# Redesigning a helical minibinder against an anti-sigma factor antagonist

A lone histidine sits in the site addressed here, on a helix that also carries leucine, valine and a pair of arginines. The target is an anti-sigma factor antagonist from Streptomycetaceae, and the binder is a 79-residue minibinder. All structures and binding outcomes below come from computation, and none has been measured.

Target sequence: MEQTLAVTLDQRGGLTVLTLVGDIDHDTRPLLDGLLTRLPDPPGRIRVDMRGVPFMDSAGLHFLVELRRRQTTSGADVPTLVGVQEQPAGVLQLSGLDALLGIAA

Starting binder: MTDVEFMEELLETMIKGVKRVAEEGDLEATLIALELWYNLLGPLIETTKDEYIKEAYKEARVSMGISLAETRKRMAEAQ

Co-folded model of the target and the binder:
């Protein structure tokens, strides 16, 4: 049985760190939708730790877009991504959506 | 930025991305980009409240679906 996706939410002062471990695809999207509902209100700074994500498809893009959309419409900072692996980086680059996110090297 | 403004900027970003990848001539990259955007547009259409923006997204999705089918055909022919 393939492990799907583990998500954790941790707050460190004014920063919320979302840690994702596993593949992001259509089957795991409900976990990410649930994570969006657990974010702090009012919105603060967000970091998405993707060091444990070897693969993502459009479900991952959808999550990141909705996260950026939430931050933008509330006047909060753009989310930052850390630890983006080669395949997810390629997906972001091909989609052009890397321009909408703060990607740390 | 308002939701309407964000959604307009996002659509422009997607369209520019399709054009960029297609102009580079790599059919596999073009197919991947089209599949990504086609599948992303569906959920976005469902959460878009402004009817003008929603219609623009639907039109873009139809156009990308046609391009996707054409690209798949060309990849199969190129073997």
């Amino acid at each position: 049985m393939e492990q799907t996706l583990a998500v954790t939410l941790d707050q460190r002062g004014g920063l919320t760190v979302l840690t994702l471990v596993g593949d992001i695809d259509h089957d795991t999207r409900p976990l990410l939708d649930g994570l969006l509902t657990r974010l702090p209100d009012p919105p603060g700074r967000i970091r998405v730790d993707m060091r444990g994500v070897p693969f993502m498809d459009s479900a991952g893009l959808h999550f990141l877009v909705e996260l950026r959309r939430r931050q933008t419409t509330s006047g909060a900072d753009v989310p930052t991504l850390v630890g983006v692996q080669e395949q997810p980086a390629g997906v972001l680059q091909l989609s052009g959506l890397d321009a909408l996110l703060g990607i740390a090297a | 930025m308002t939701d309407v403004e964000f959604m307009e900027e996002l659509l422009e970003t997607m369209i520019k991305g399709v054009k960029r990848v297609a102009e580079e001539g790599d059919l596999e990259a073009t197919l991947i980009a089209l599949e990504l955007w086609y599948n992303l547009l569906g959920p976005l259409i469902e959460t878009t409240k402004d009817e003008y923006i929603k219609e623009a997204y639907k039109e873009a999705r139809v156009s990308m679906g046609i391009s996707l089918a054409e690209t798949r055909k060309r990849m199969a022919e190129a073997q």

At the start, the binder's first helix lays Phe6 and Leu10 against target Val65, while its second brings Leu36 and Leu40 to target Leu61. Each candidate is made from, and compared with, the best design so far, called the parent sequence. Substitutions always refer to the binder.

## N39D

Computed binding holds steady with N39D. Asn39, on the second helix, only grazes target Ser58, and aspartate does the same. The new negative charge finds no partner, and the parent sequence stays.

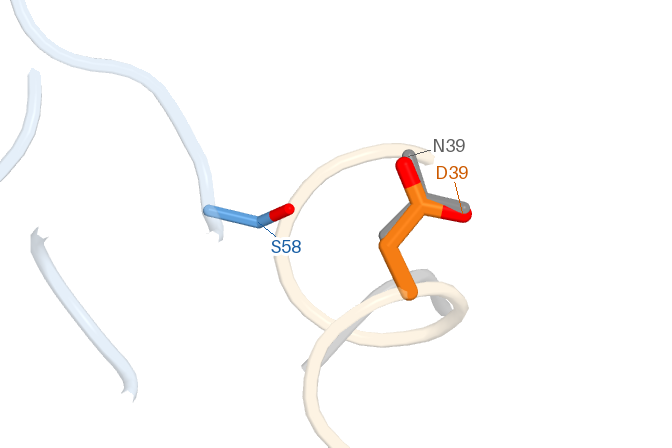
N39D beside target Ser58, with the old side chain in gray, the new one in orange and target residues in blue. Dashes in these pictures mark polar contacts in a single prediction; only those that persist from model to model count as bonds in the text.

## T47D

T47D leaves computed binding about level and is not kept. Thr47, late in the second helix, hydrogen-bonds to target Arg69. Aspartate bonds to target His62 instead, but sits near the like charge of target Glu66, so gains and losses may cancel.

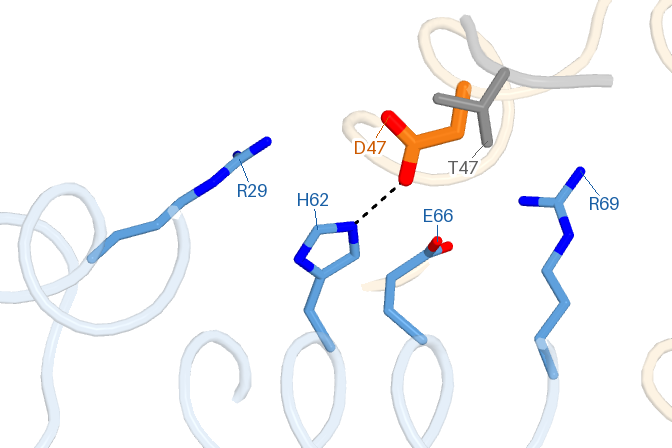
T47D with target Arg29, His62, Glu66 and Arg69.

## N39Y

With N39Y, computed binding is essentially unchanged. Even a large aromatic ring only brushes target Ser58, although binder Trp37 gains contact with target Leu97. Position 39 appears peripheral, and asparagine remains.

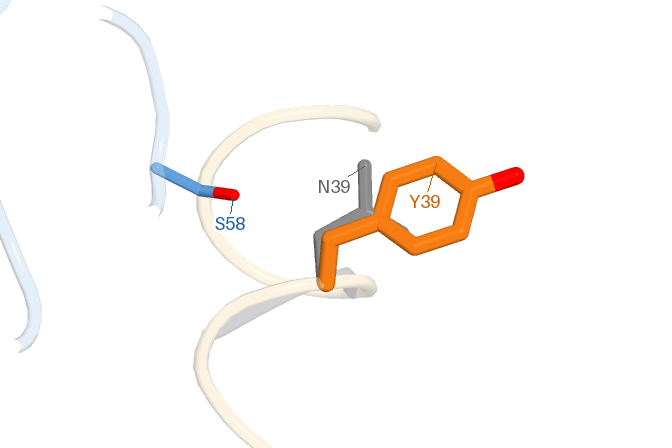
N39Y next to target Ser58.

## M7F/A33E

M7F/A33E sends computed binding sharply down, and the model cannot place this candidate reliably. In the parent sequence, Met7 rests on target Arg69 and Ala33 lies at the edge of target Leu94. A charge beside that leucine could be costly, as could a rigid ring at position 7, but the effects cannot be separated. Both are dropped.

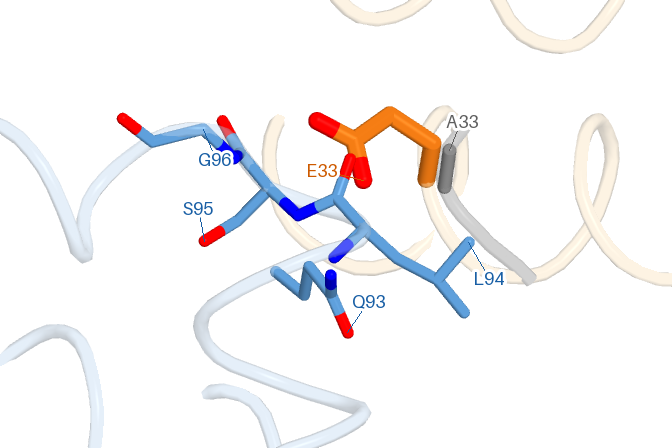
A33E laid onto the parent's pose, near target Gln93, Leu94, Ser95 and Gly96.

## L40W

Computed binding goes far down with L40W. Leu40, on the second helix, sits against target Leu61 and His62. Tryptophan reaches further, to target Val65 and Leu97, but binder Trp37 loses its hydrogen bond to the backbone of target Ser95. The bulky ring probably disturbs the surrounding fit, so leucine stays.

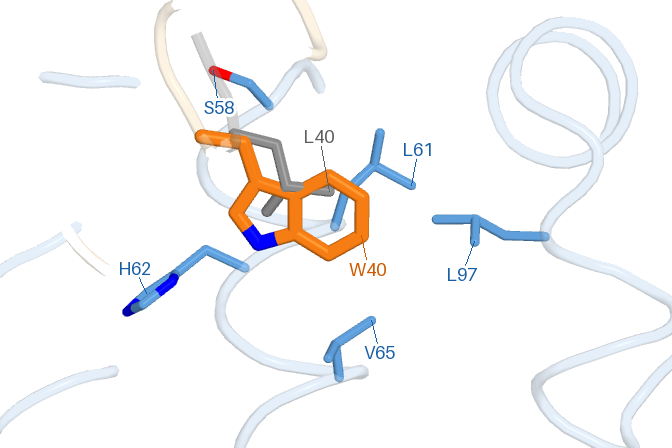
L40W among target Ser58, Leu61, His62, Val65 and Leu97.

## L36R

L36R brings computed binding steeply down and is discarded. Leu36 nestles against target Asp57, Ser58, Leu61 and Val91, whereas the arginine candidate has no dependable docked structure. Burying a charge against leucine and valine is a likely cause, even with an aspartate nearby.

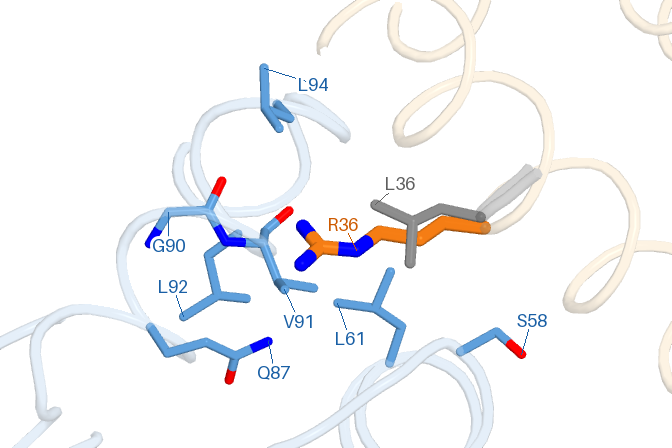
L36R laid onto the parent's pose, near target Ser58, Leu61, Gln87, Val91 and Leu94.

## T13V/L36Y

Computed binding goes up with T13V/L36Y, which becomes the parent sequence. On the first helix, Thr13 only skimmed the target. Valine swaps its hydroxyl for a methyl and settles against target Gly96, Leu97 and Leu100, a largely nonpolar patch. Tyr36 keeps target Leu61 and Val91 while giving up Asp57 and Ser58.

Elsewhere, binder Glu9 gains a salt bridge to target Arg68, and binder Met7 leaves target Arg69. This candidate alone cannot divide the credit between its substitutions.

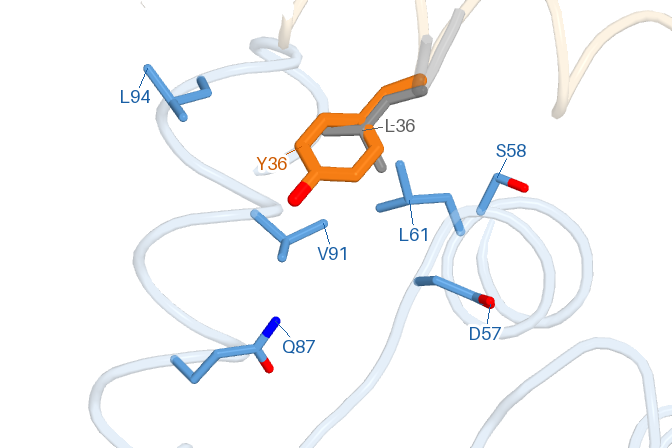
L36Y with target Asp57, Ser58, Leu61, Gln87, Val91 and Leu94.

## I32M

I32M moves computed binding up and is carried forward. Both side chains lie against target Leu94 from the second helix, so the contacts do not explain the gain. Flexible, unbranched methionine may fit the leucine more comfortably, and it generally suits helices better than isoleucine does.

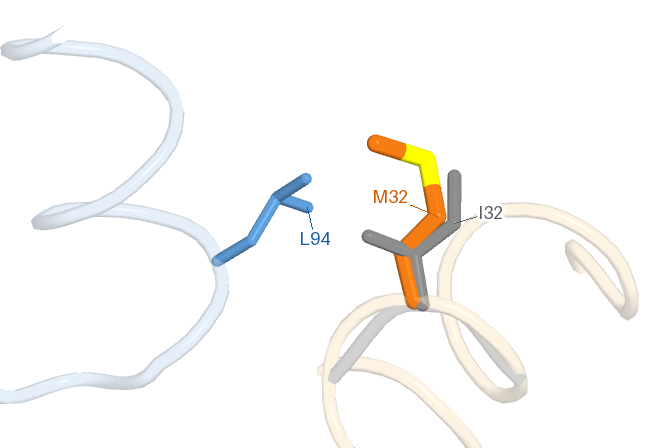
I32M beside target Leu94.

## E9H/V13K

Under E9H/V13K, computed binding goes down heavily. Glu9 paired with target Arg68 and touched Leu100, while Val13 covered the neighboring nonpolar patch. Neither replacement keeps a stable contact. Histidine lacks the negative charge and lysine is poorly suited to leucines, so either could be responsible. Neither is retained.

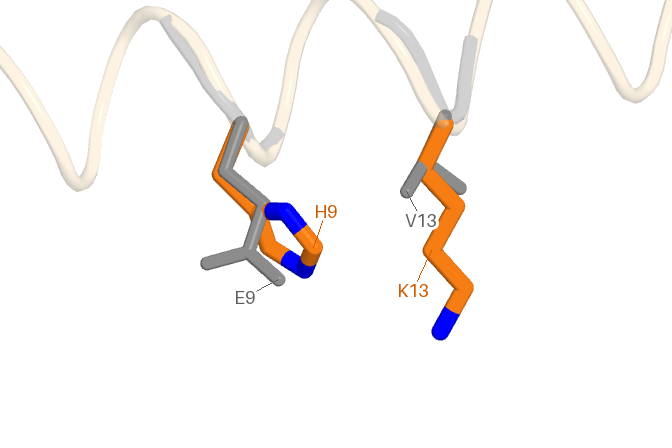
V13K and E9H, with the old binder laid onto the new pose and no target residue near enough to draw.

## Y36L

Computed binding goes down when Y36L restores the original leucine. Both residues touch target Leu61, Val91 and Leu94, and leucine also regains Asp57 and Ser58. However, binder Phe6 and Leu10 leave target Val65, and the salt bridge from binder Glu9 to target Arg68 breaks.

This reversal isolates a benefit of tyrosine in the current background, perhaps through how it seats the first helix. Tyr36 stays.

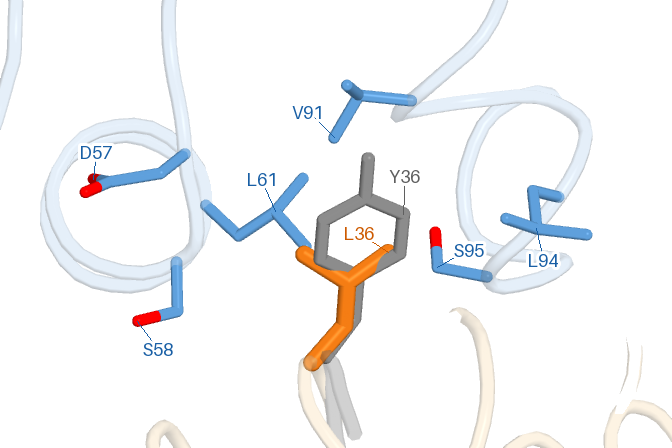
Y36L with target Asp57, Ser58, Leu61, Val91, Leu94 and Ser95.

## R20L/W37F

R20L/W37F takes computed binding a long way down, leaving the docking uncertain. In the parent sequence, Arg20 hydrogen-bonds to the backbone of target Gln93. Trp37 bonds to the backbone of target Ser95 and leans on Ser95 and Leu97. Neither new side chain can donate a hydrogen bond, which may explain the loss, though their shares are unknown. The pair is set aside.

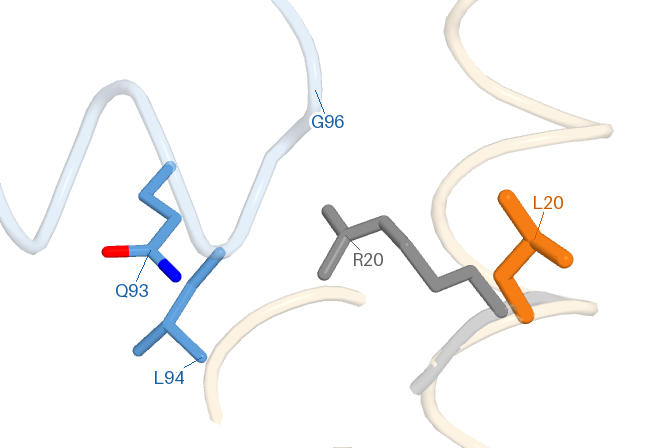
R20L laid onto the parent's pose, near target Gln93, Leu94 and Gly96.

## D3N

Computed binding goes down sharply with D3N. Asp3, at the start of the first helix, forms a salt bridge with target Arg69. Asparagine has nearly the same shape but offers only a neutral hydrogen bond, and binder Glu9 also loses target Arg68 and Leu100. The charge seems to hold this end of the helix in place, so aspartate remains.

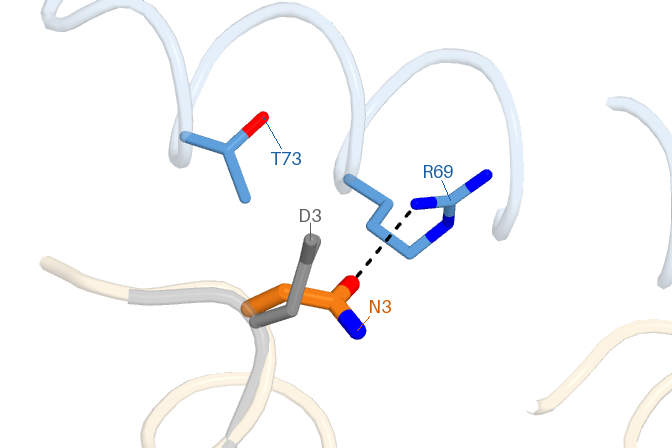
D3N with target Arg69 and Thr73.

## E46Q

E46Q makes no appreciable difference to computed binding. Glu46, on the second helix, only just reaches target Arg29, and glutamine has no lasting contact. Little seems to depend on the charge in this parent sequence, which is retained.

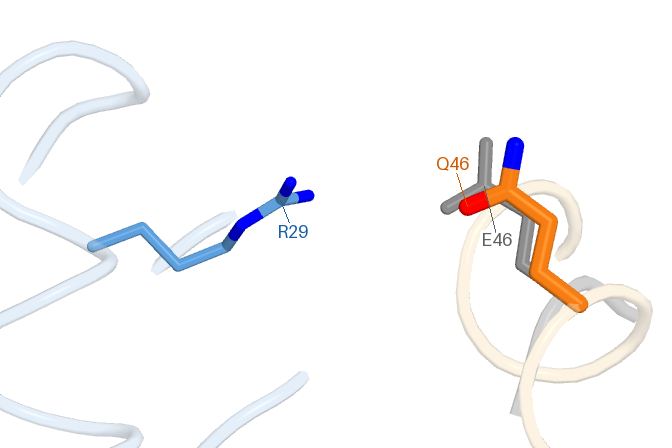
E46Q near target Arg29.

## M1H

With M1H, computed binding goes far down. Met1, ahead of the first helix, rests on target Thr72, while histidine only skims Thr72 and Thr73. Some contacts appear elsewhere, but binder Glu9 loses target Arg68, and binder Val13 and Leu40 lose target Leu97 and Leu61, respectively. This suggests a shift across the interface, and methionine is kept.

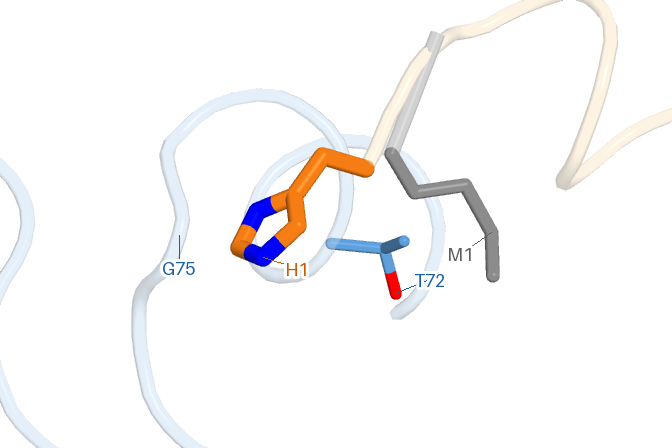
M1H with target Thr72 and Gly75.

## D3Y/V13W

D3Y/V13W drives computed binding strongly down. Tyr3 lies against target Arg69 but cannot replace the salt bridge. Trp13 touches target Ala99 and Leu100, abandoning the Gly96 and Leu97 that valine reached, and binder Glu9 again loses target Arg68. Given D3N, the missing charge might be enough, so the cost of tryptophan itself is unclear. Both are rejected.

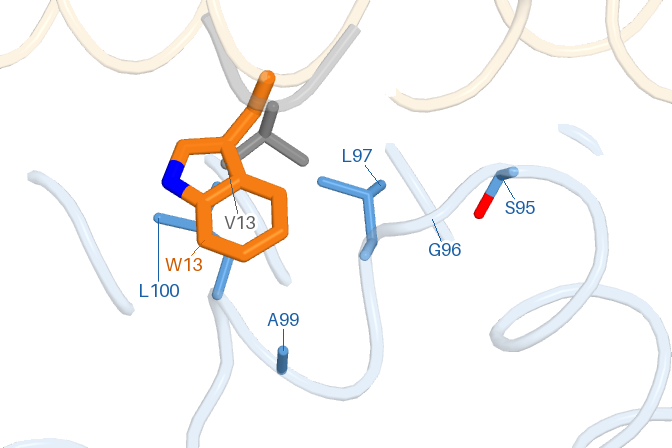
V13W with target Ser95, Gly96, Leu97, Ala99 and Leu100.

## F6Y

Computed binding goes down with F6Y. Phe6, on the first helix, fits among target Val65, Arg68, Arg69 and Thr72. The tyrosine adds a hydrogen bond to the backbone of Val65 but loses Thr72, and binder Leu40 parts from Val65. The new bond may not repay the cost of accommodating a hydroxyl, so phenylalanine stays.

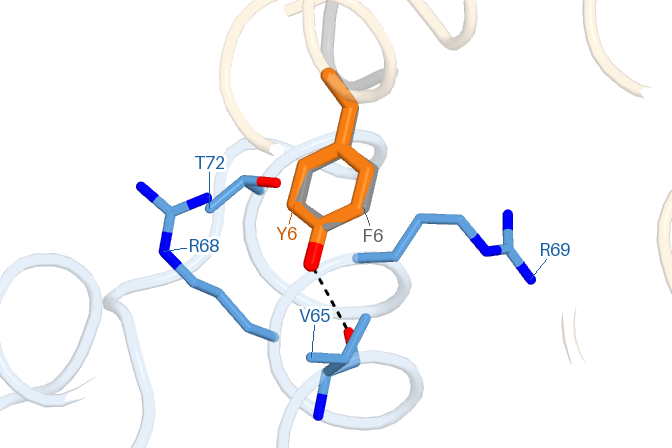
F6Y among target Val65, Arg68, Arg69 and Thr72.

## G17F

G17F pulls computed binding down by a wide margin. Gly17, on the first helix, lies just within reach of target Leu94 and Ser95. Phenylalanine presses on both and on Gly96, but binder Val13 loses target Leu97 and binder Arg20 loses its bond to target Gln93. The ring probably acts as a wedge, and glycine is retained.

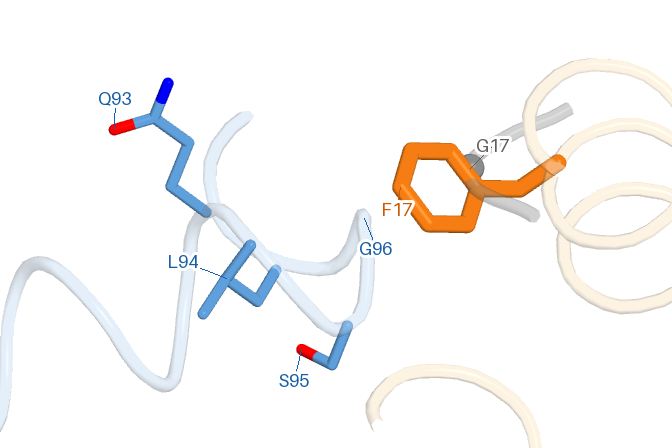
G17F with target Gln93, Leu94, Ser95 and Gly96.

## P43M

Computed binding goes up with P43M, giving a new parent sequence. Pro43, in the second helix, touches target Arg29 and His62. Methionine keeps both and extends to Ser58 and Ala59. Binder Thr47 now packs against and hydrogen-bonds to target His62, and binder Val21 reaches target Leu94, although binder Leu40 leaves target Val65. Longer reach and relief of a proline's strain on the helix could both contribute.

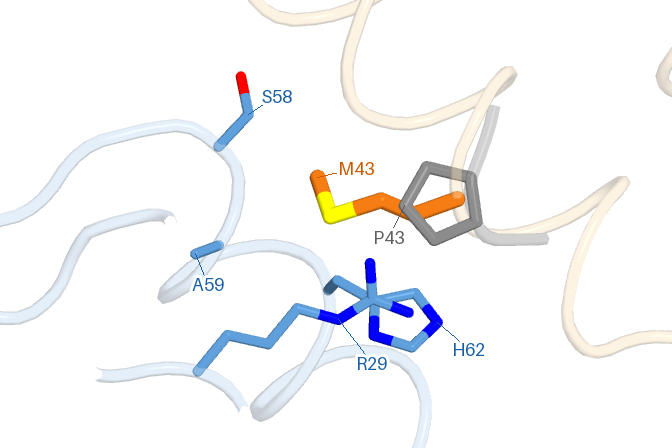
P43M with target Arg29, Ser58, Ala59 and His62.

## A29L

A29L leaves computed binding roughly where it was. Ala29, early in the second helix, hardly reaches target Leu94, whereas leucine makes full contact. Binder Val21, Met32 and Tyr36 already cover that residue, so more packing may add little. The substitution is not adopted.

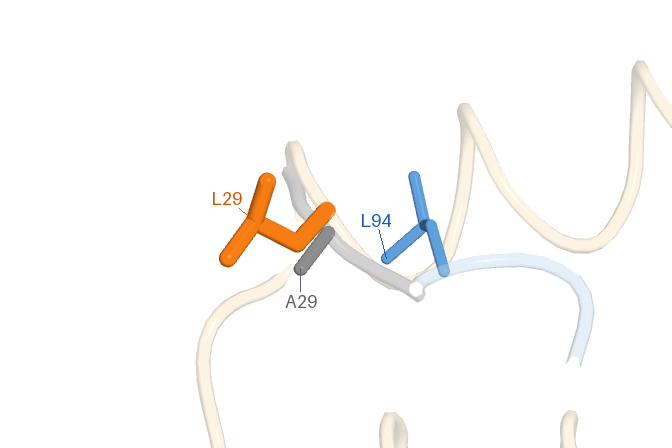
A29L beside target Leu94.

## The resulting design

The best design carries T13V/I32M/L36Y/P43M. Its computed binding is far above that of the starting binder, and its interface is predicted with confidence.

Final binder: MTDVEFMEELLEVMIKGVKRVAEEGDLEATLMALEYWYNLLGMLIETTKDEYIKEAYKEARVSMGISLAETRKRMAEAQ

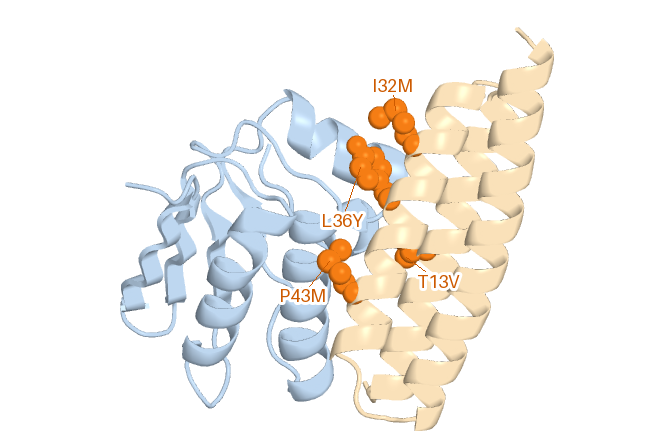
The whole final complex, with the target in pale blue, the binder in pale orange and side chains that differ from the start as orange spheres.

## What this target wants from a binder

The predictions favor a closely fitted, largely nonpolar center. Binder Tyr36 covers target Leu61, Val91 and Leu94, and Leu40 sits on target Leu61 and His62. Flexible methionines suit position 32, against target Leu94, and position 43, beside target His62. Compact Val13 matches the patch around target Leu97, though its contribution is never isolated.

Near the binder's N-terminus, they favor Met1 on target Thr72, an unmodified phenyl ring at position 6 and a negative charge at position 3 for target Arg69. The salt bridge from binder Glu9 to target Arg68 disappears in many weaker candidates and seems worth preserving. So do the donors Arg20 and Trp37, which bond to the target backbone but are only tested together.

The predictions disfavor arginine at binder position 36 and large rings at 17 and 40, even when those rings touch more of the target. Positions 29, 39, 46 and 47 tolerate the substitutions tried, although Glu46 and Thr47 engage target Arg29 and His62 in the final model and may matter more there. An added contact is best judged together with whatever it displaces.